Target: protein-tyrosine-phosphatase from Puniceispirillum (the sequence may be one domain of it): MSIDKPFWNRLDIASLDGADKTGNLGAVLLASCPGLRAHSTATDSDIKDDVERLAAAGADFVLSLIEADDRTRLGVTALDDMIAAVGLENASFPIRDHGVPPKEQTTELEQLLDGVEARIRNGKTIVIHCQAGLGRTGMIAGILLRRFGIDGETAIKTIRQIRLGSIETSAQEDFVKGWG

Starting binder, a 94-residue minibinder: SAEELIEEILEVKAELGVDSEELEELVDELFDMLEEYLKENDASKYRIEALREFREDFRDELPEIIVEIIEAFGGKLSPKELVAEIMAAYQAAQ

Backbone model:
Amino acid sequence: MSIDKPFWNRLDIASLDGADKTGNLGAVLLASCPGLRAHSTATDSDIKDDVERLAAAGADFVLSLIEADDRTRLGVTALDDMIAAVGLENASFPIRDHGVPPKEQTTELEQLLDGVEARIRNGKTIVIHCQAGLGRTGMIAGILLRRFGIDGETAIKTIRQIRLGSIETSAQEDFVKGWG
Amino acid sequence: SAEELIEEILEVKAELGVDSEELEELVDELFDMLEEYLKENDASKYRIEALREFREDFRDELPEIIVEIIEAFGGKLSPKELVAEIMAAYQAAQ
């Protein structure tokens, strides 16, 4: 695969029919985990390079969905430091691979998404990533689209058109459809 | 196992070439295994159908594409990683 290709796809909420377009809408980047390379764990140099590519693409904020065990396994324990070093903000909301947020975390997730939504309405570009950028990333992006007024079926379809293979499990589909 | 099948694919490619009937059969077996992997992991119908569509759309090129992906990973990738790379390749071709 070409190293020059973005490891993300761009979702412009402002371009979506039916979306609540209040504010000066920024964008969402649906991404795999920064620093990942074929057949190796990430190095600090790889993480730095990928975070700089996100910044150059206009990113302002990174939402990480990987768990602590994932960070160790993937070699990205320096990720938060590298994000901060290029001047980007970040937050973490760990979700089990192939899973959905537990019910007990609903309030925390709603509060996080309030902040993400406010940033988007203020012209900020938000990165959402997990490992591959498909399952957990697609699910959370789908919920975000729901908050902008797009129904669950349309949200799933839109995200799959932007990043093919997104929203990996039936449980993740149901989570997006049943949100709210 | 996925690990054993990937290793066999690389060996057959090295011995008989990417155009061999033997490699074509192993790649077909790999796709059968990937479908079962998705079913066992509660994959949505959408994901299973997308894999099948890729398999059909690129039938003549499958051995070359799959070998290229496997070689990029040094022969060490999980079914999850392989499916993700296939989805990325399919997206790029659209």

Every structure and every outcome below is computed; nobody has measured whether any of these designs binds.

### Trial 1: tyrosine 46 to phenylalanine

This candidate swaps binder tyrosine 46 to phenylalanine, and it is predicted to bind worse than the starting design, which remains the baseline. Tyr46 sits on the binder's third helix. In the baseline its ring rests against target Arg160 and Gly165, and its side chain hydrogen-bonds to the backbone of Gly165. Phe46 has no reliably modelled position. The substitution removes only a hydroxyl, so the lost hydrogen bond is the likely reason.

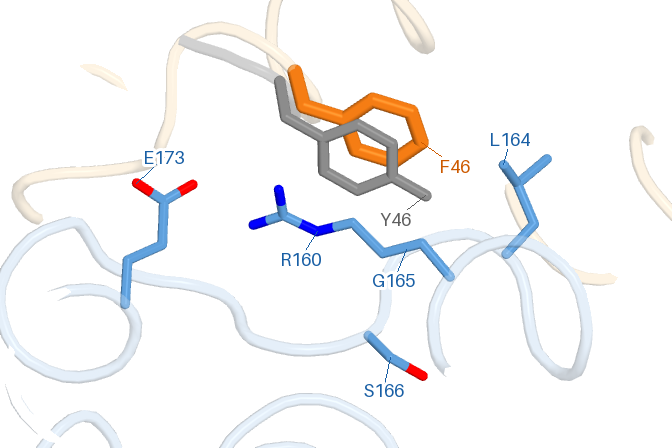
Binder tyrosine 46 to phenylalanine, old side chain in gray and new one in orange, with target residues Arg160, Leu164, Gly165, Ser166 and Glu173 in blue. The close-ups each come from a single predicted structure, whose polar contacts are dashed; a bond that most other predictions lack is treated as absent in the text.

### Trial 2: methionine 87 to phenylalanine

Changing binder methionine 87 to phenylalanine gives a candidate that far outperforms the baseline in silico, so it becomes the new baseline. Residue 87 is on the fourth helix, and both side chains lie against target Leu164 and Gly165. Its own contact partners therefore don't explain the size of the gain. What changes is nearby: the Ser44 side chain now hydrogen-bonds to the backbone of target Glu168, and the Gln91 side chain to the backbone of target Ile162, while Gln91 also touches target Arg163. Those additions may account for part of the improvement.

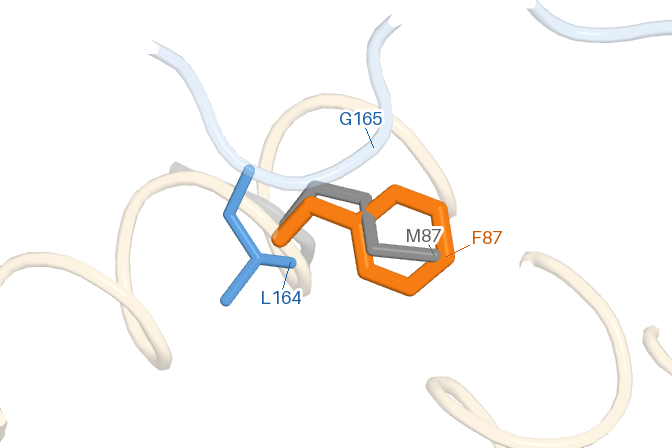
Binder methionine 87 to phenylalanine, shown with target residues Leu164 and Gly165.

### Trial 3: alanine 43 to valine

With binder alanine 43 changed to valine, the candidate is far inferior by the score, and the Phe87 design stays the baseline. Ala43 lies in a loop and only brushes target Glu168, Thr169 and Ser170; Val43 keeps just a light touch on Glu168. Around it, Ser44 picks up a hydrogen bond to target Glu173 but loses the one to the backbone of Glu168, and Gln91 loses its contacts with Ile162 and Arg163. Valine is bulkier than alanine, so crowding in this loop is a plausible cause.

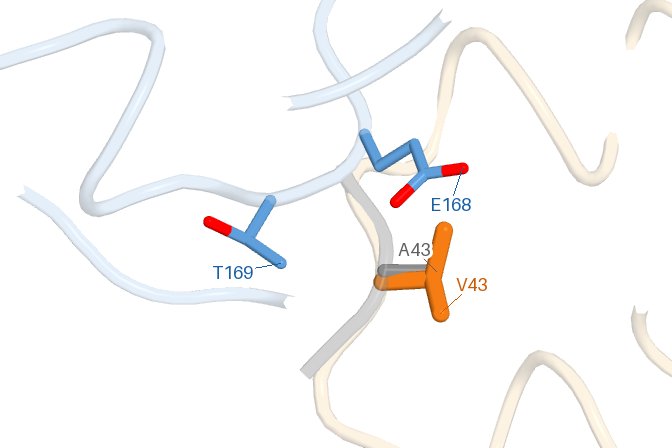
Binder alanine 43 to valine, shown with target residues Glu168 and Thr169.

### Trial 4: serine 44 to proline, with phenylalanine 87 to arginine

This candidate carries two substitutions, serine 44 to proline and phenylalanine 87 to arginine, and is predicted to bind far worse; the baseline is unchanged. In the baseline, loop residue Ser44 pairs backbone to backbone with target Glu168, its side chain hydrogen-bonds to Arg160 and to the backbone of Glu168, and it rests against Glu173. Phe87 covers Leu164 and Gly165. Neither replacement is placed with confidence. Proline lacks serine's hydroxyl, and arginine brings charge to a nonpolar contact, so either could hurt; the pair can't be separated here.

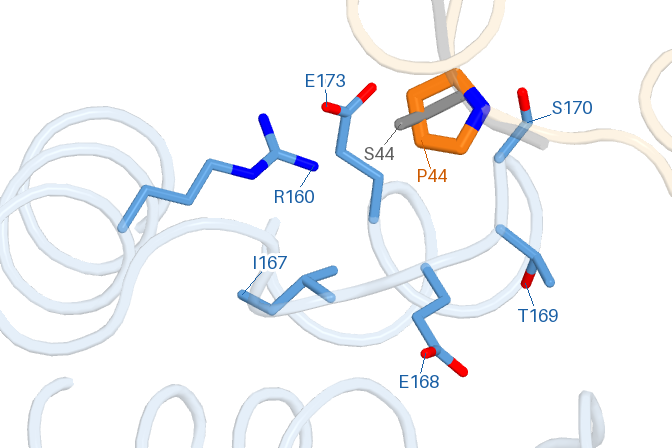
Binder serine 44 to proline, shown with target residues Arg160, Ile167, Glu168, Thr169, Ser170 and Glu173.

### Trial 5: tyrosine 46 to valine

Back at position 46, tyrosine to valine underperforms the baseline by a large margin in silico, and is not carried forward. Tyr46 offers both a ring against target Arg160 and Gly165 and a side-chain hydrogen bond to the backbone of Gly165. Val46 has no dependable modelled contact. Valine is smaller and has neither ring nor hydroxyl, which probably costs both interactions at once.

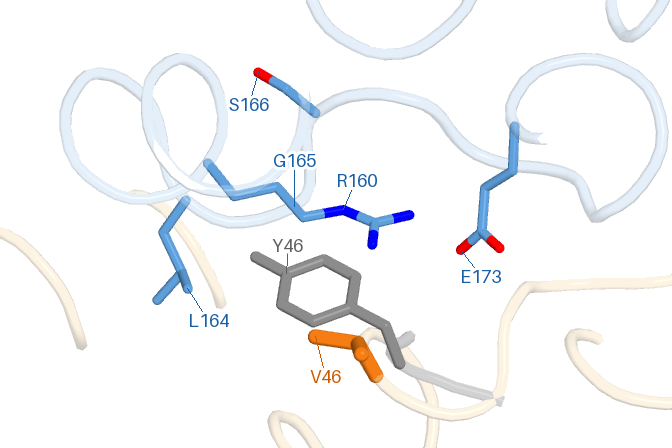
Binder tyrosine 46 to valine, shown with target residues Arg160, Leu164, Gly165, Ser166 and Glu173.

### Trial 6: alanine 72 to leucine, with alanine 88 to methionine

Here alanine 72 becomes leucine and alanine 88 becomes methionine, and the candidate scores about level with the baseline, which is kept. On the third helix, residue 72 hydrogen-bonds through its own backbone to target His39, and that survives; Leu72 also gains contact with target Ala38. On the fourth helix, Ala88 just grazes target Lys5, and Met88 holds no lasting contact. The extra nonpolar contact at 72 brings no visible net benefit, though an effect of one substitution could be masking the other.

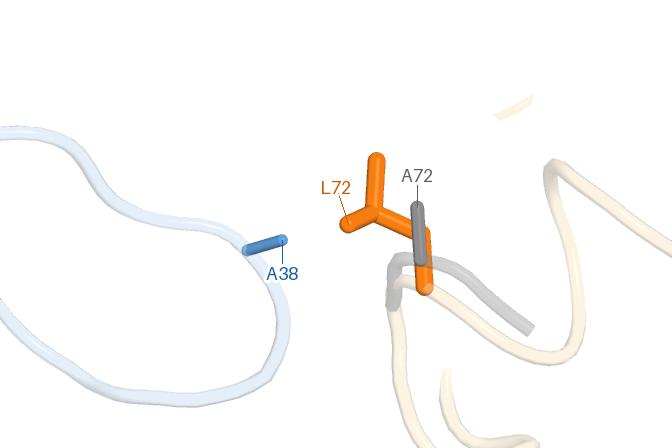
Binder alanine 72 to leucine, shown with target residue Ala38.

### Trial 7: alanine 43 to threonine

Alanine 43 to threonine is predicted to bind far worse than the baseline, which stands. The small loop side chain of Ala43 makes only slight contact with target Glu168, Thr169 and Ser170, and Thr43 can't be placed confidently at all. Like valine, threonine is larger than alanine, so the result again fits a loop with little room to spare, even when the added group is partly polar.

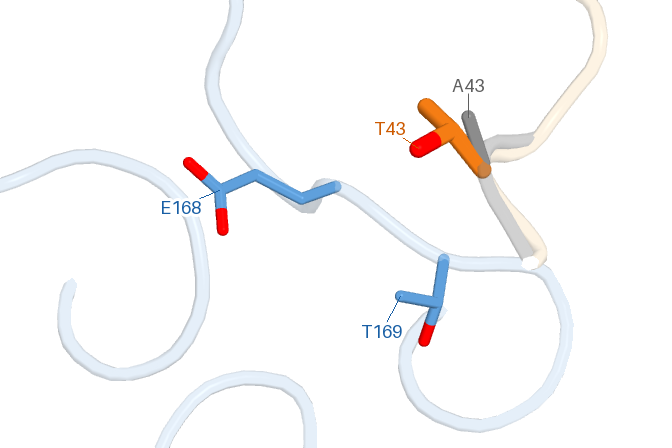
Binder alanine 43 to threonine, shown with target residues Glu168 and Thr169.

### Trial 8: tyrosine 46 to aspartate

Tyrosine 46 to aspartate is inferior by the score, so the baseline does not move. Asp46 does form a modelled salt bridge with target Arg160, but it also sits near the like charge of target Glu173, and the hydrogen bond to the backbone of Gly165 is gone. Elsewhere, Asp42 gains contact with target Thr169 while Ser44 loses its side-chain hydrogen bond to the backbone of Glu168. The new salt bridge apparently doesn't repay the loss of tyrosine's ring and hydroxyl.

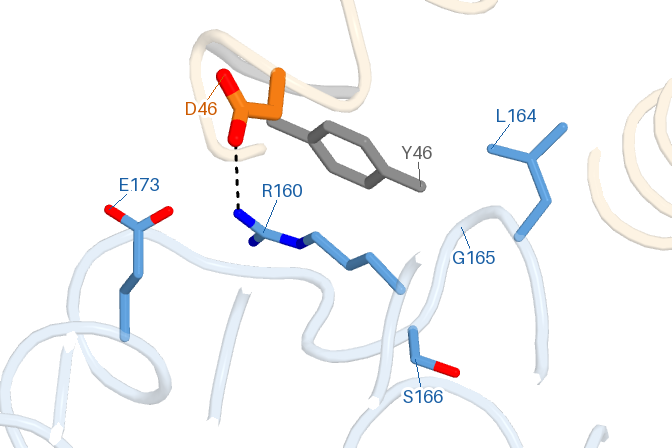
Binder tyrosine 46 to aspartate, shown with target residues Arg160, Leu164, Gly165, Ser166 and Glu173.

### Trial 9: lysine 80 to glutamine, with glutamine 91 to leucine

Two fourth-helix substitutions, lysine 80 to glutamine and glutamine 91 to leucine, make a candidate that falls far short of the baseline in silico; the baseline holds. Lys80 forms a salt bridge with target Asp97 and touches Gln131, despite the like charge of Arg136 nearby. The Gln91 side chain hydrogen-bonds to the backbone of Ile162 and Leu164 and lies against Arg163 and Leu164. Neither new side chain has a confident position. Glutamine has no charge for Asp97 and leucine can't hydrogen-bond through its side chain, but how the damage divides is unknown.

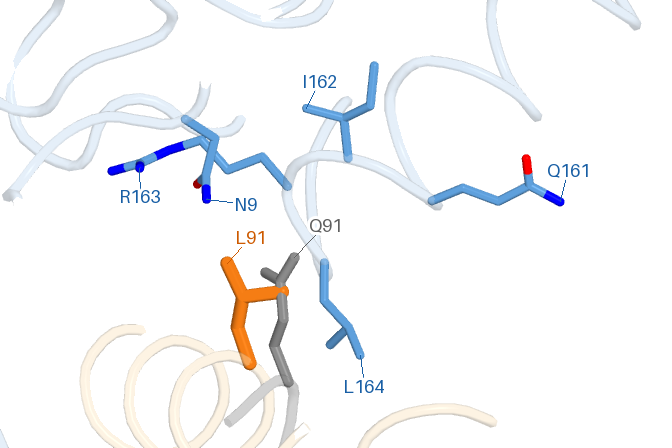
Binder glutamine 91 to leucine, shown with target residues Asn9, Gln161, Ile162, Arg163 and Leu164.

### Trial 10: lysine 80 to glutamate

Lysine 80 to glutamate, tried alone, is predicted to bind worse, and the baseline is retained. The salt bridge with target Asp97 disappears; Glu80 instead rests against His98 and comes near the like charge of Glu168. Ser44 loses its side-chain hydrogen bond to the backbone of Glu168, and Gln91 loses its contacts with Ile162 and Arg163. Reversing the charge beside acidic target residues is the likeliest explanation.

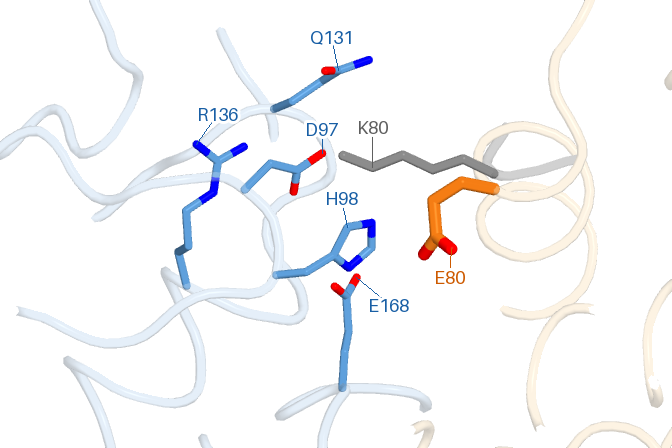
Binder lysine 80 to glutamate, shown with target residues Asp97, His98, Gln131, Arg136 and Glu168.

### Trial 11: glutamate 85 to valine

Glutamate 85 to valine is far inferior to the baseline by the score and is dropped. Glu85, on the fourth helix, only skims target Met1, and Val85 makes no lasting contact. So small a change at the interface doesn't explain so large a drop, and the contacts offer no further clue.

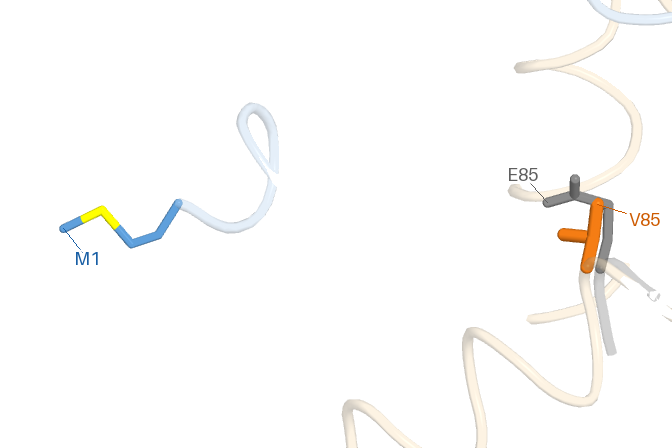
Binder glutamate 85 to valine, shown with target residue Met1.

### Trial 12: alanine 50 to leucine

Alanine 50 to leucine outperforms the baseline in silico and becomes the new one. Ala50, on the third helix, has no lasting contact with the target, whereas Leu50 reaches target Leu164. In exchange, Phe87 gives up Leu164, though not Gly165, and Gln91 no longer touches Arg163. A larger nonpolar side chain meeting a leucine is a reasonable source of the gain.

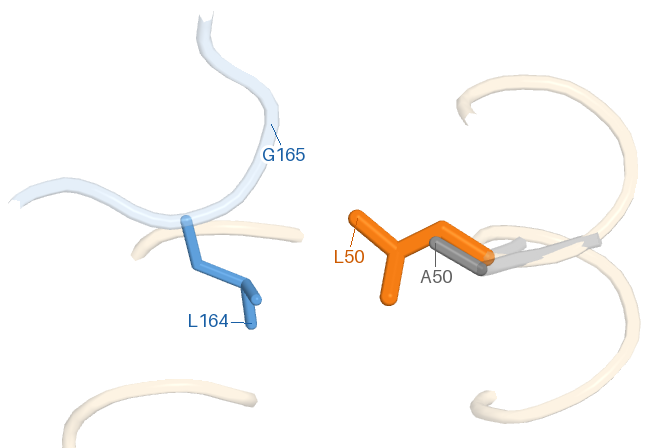
Binder alanine 50 to leucine, shown with target residues Leu164 and Gly165.

### Trial 13: tyrosine 46 to tryptophan

Judged against the Leu50 baseline, tyrosine 46 to tryptophan is predicted to bind worse, and that baseline remains. Trp46 keeps the contacts with target Arg160 and Gly165 and adds Leu164, but the hydrogen bond to the backbone of Gly165 is lost. Ser44 also loses its side-chain hydrogen bond to the backbone of Glu168 and its contact with Thr169. Ring area alone seems not to replace tyrosine's hydroxyl.

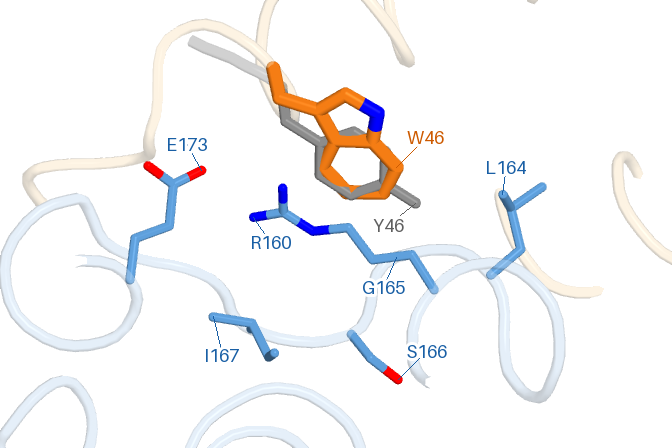
Binder tyrosine 46 to tryptophan, shown with target residues Arg160, Leu164, Gly165, Ser166, Ile167 and Glu173.

### Trial 14: aspartate 42 to glycine, with arginine 47 to serine

This candidate combines aspartate 42 to glycine and arginine 47 to serine; it is superior by the score and replaces the baseline. In the loop, Gly42 keeps the backbone-to-backbone hydrogen bond with target Ser170. On the third helix, Arg47 had a salt bridge with Glu168 and a side-chain hydrogen bond to the backbone of Gly165; Ser47 instead hydrogen-bonds to the backbone of Glu168. Asn41 gains contact with His98, while Lys80 loses a hydrogen bond to Gln131. The Arg47 salt bridge looks dispensable in this pairing, but which substitution brings the gain is unresolved.

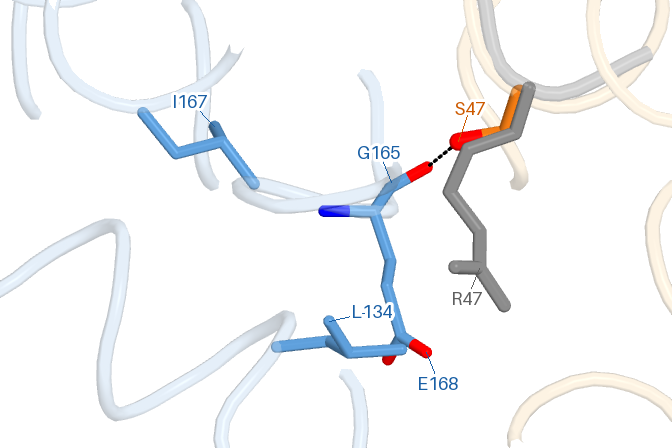
Binder arginine 47 to serine, shown with target residues Leu134, Gly165, Ile167 and Glu168.

### Trial 15: phenylalanine 87 to methionine

Returning phenylalanine 87 to methionine leaves the prediction about even, so the baseline keeps Phe87. Phe87 rests against target Gly165; Met87 does too, and adds Leu134. Both are sizeable nonpolar side chains, which may be why they are interchangeable in this context, even though phenylalanine had a large advantage in the original one.

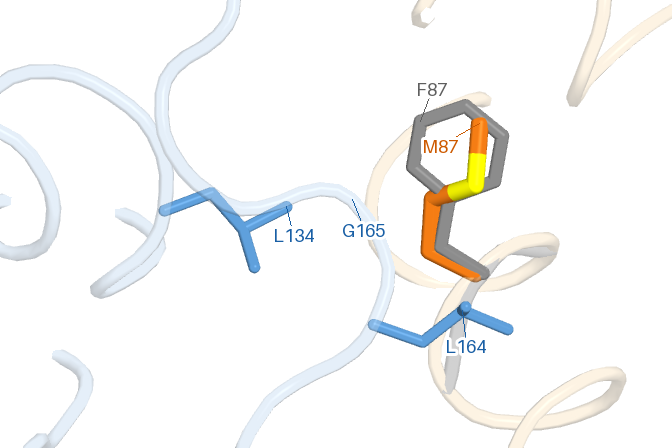
Binder phenylalanine 87 to methionine, shown with target residues Leu134, Leu164 and Gly165.

### Where the design ends up

The best candidate overall is the one from trial 14, carrying Gly42, Ser47, Leu50 and Phe87. It is predicted to bind far better than the starting design.

Best binder: SAEELIEEILEVKAELGVDSEELEELVDELFDMLEEYLKENGASKYSIELLREFREDFRDELPEIIVEIIEAFGGKLSPKELVAEIFAAYQAAQ

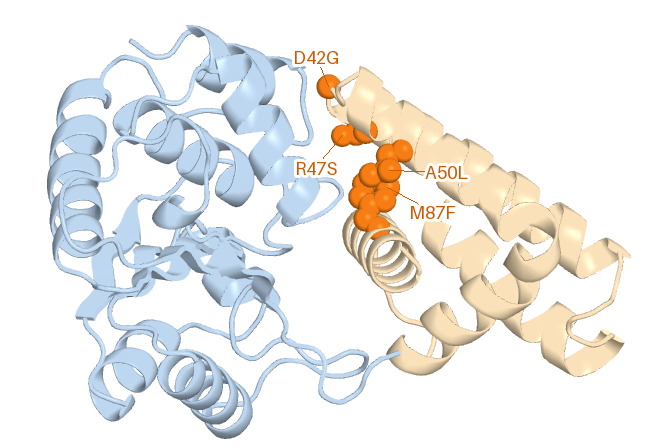
The whole complex, target in pale blue and binder in pale orange, with the side chains that differ from the start as orange spheres.

### What this target wants from a binder

The predictions favor a binder that follows the target's 160–170 stretch closely. Position 46 should stay tyrosine: phenylalanine, valine, aspartate and tryptophan all score worse, and none keeps the hydrogen bond to the backbone of Gly165. Position 43 should stay small, since valine and threonine are both heavily penalized.

Around target Leu164 and Gly165, nonpolar side chains suit positions 50 and 87. Leucine helps at 50; at 87, phenylalanine or methionine serves in the final context, while arginine is suspect, having failed only alongside a proline at 44. Position 80 favors a positive charge facing Asp97, and glutamate there is best avoided. Keeping Ser44 and Gln91, which hydrogen-bond to the target's backbone, is sensible, though each was changed only in a losing pair.

Glycine at 42 and serine at 47 work together, with their separate contributions unknown. Glu85 is worth leaving alone, even though its contacts don't say why.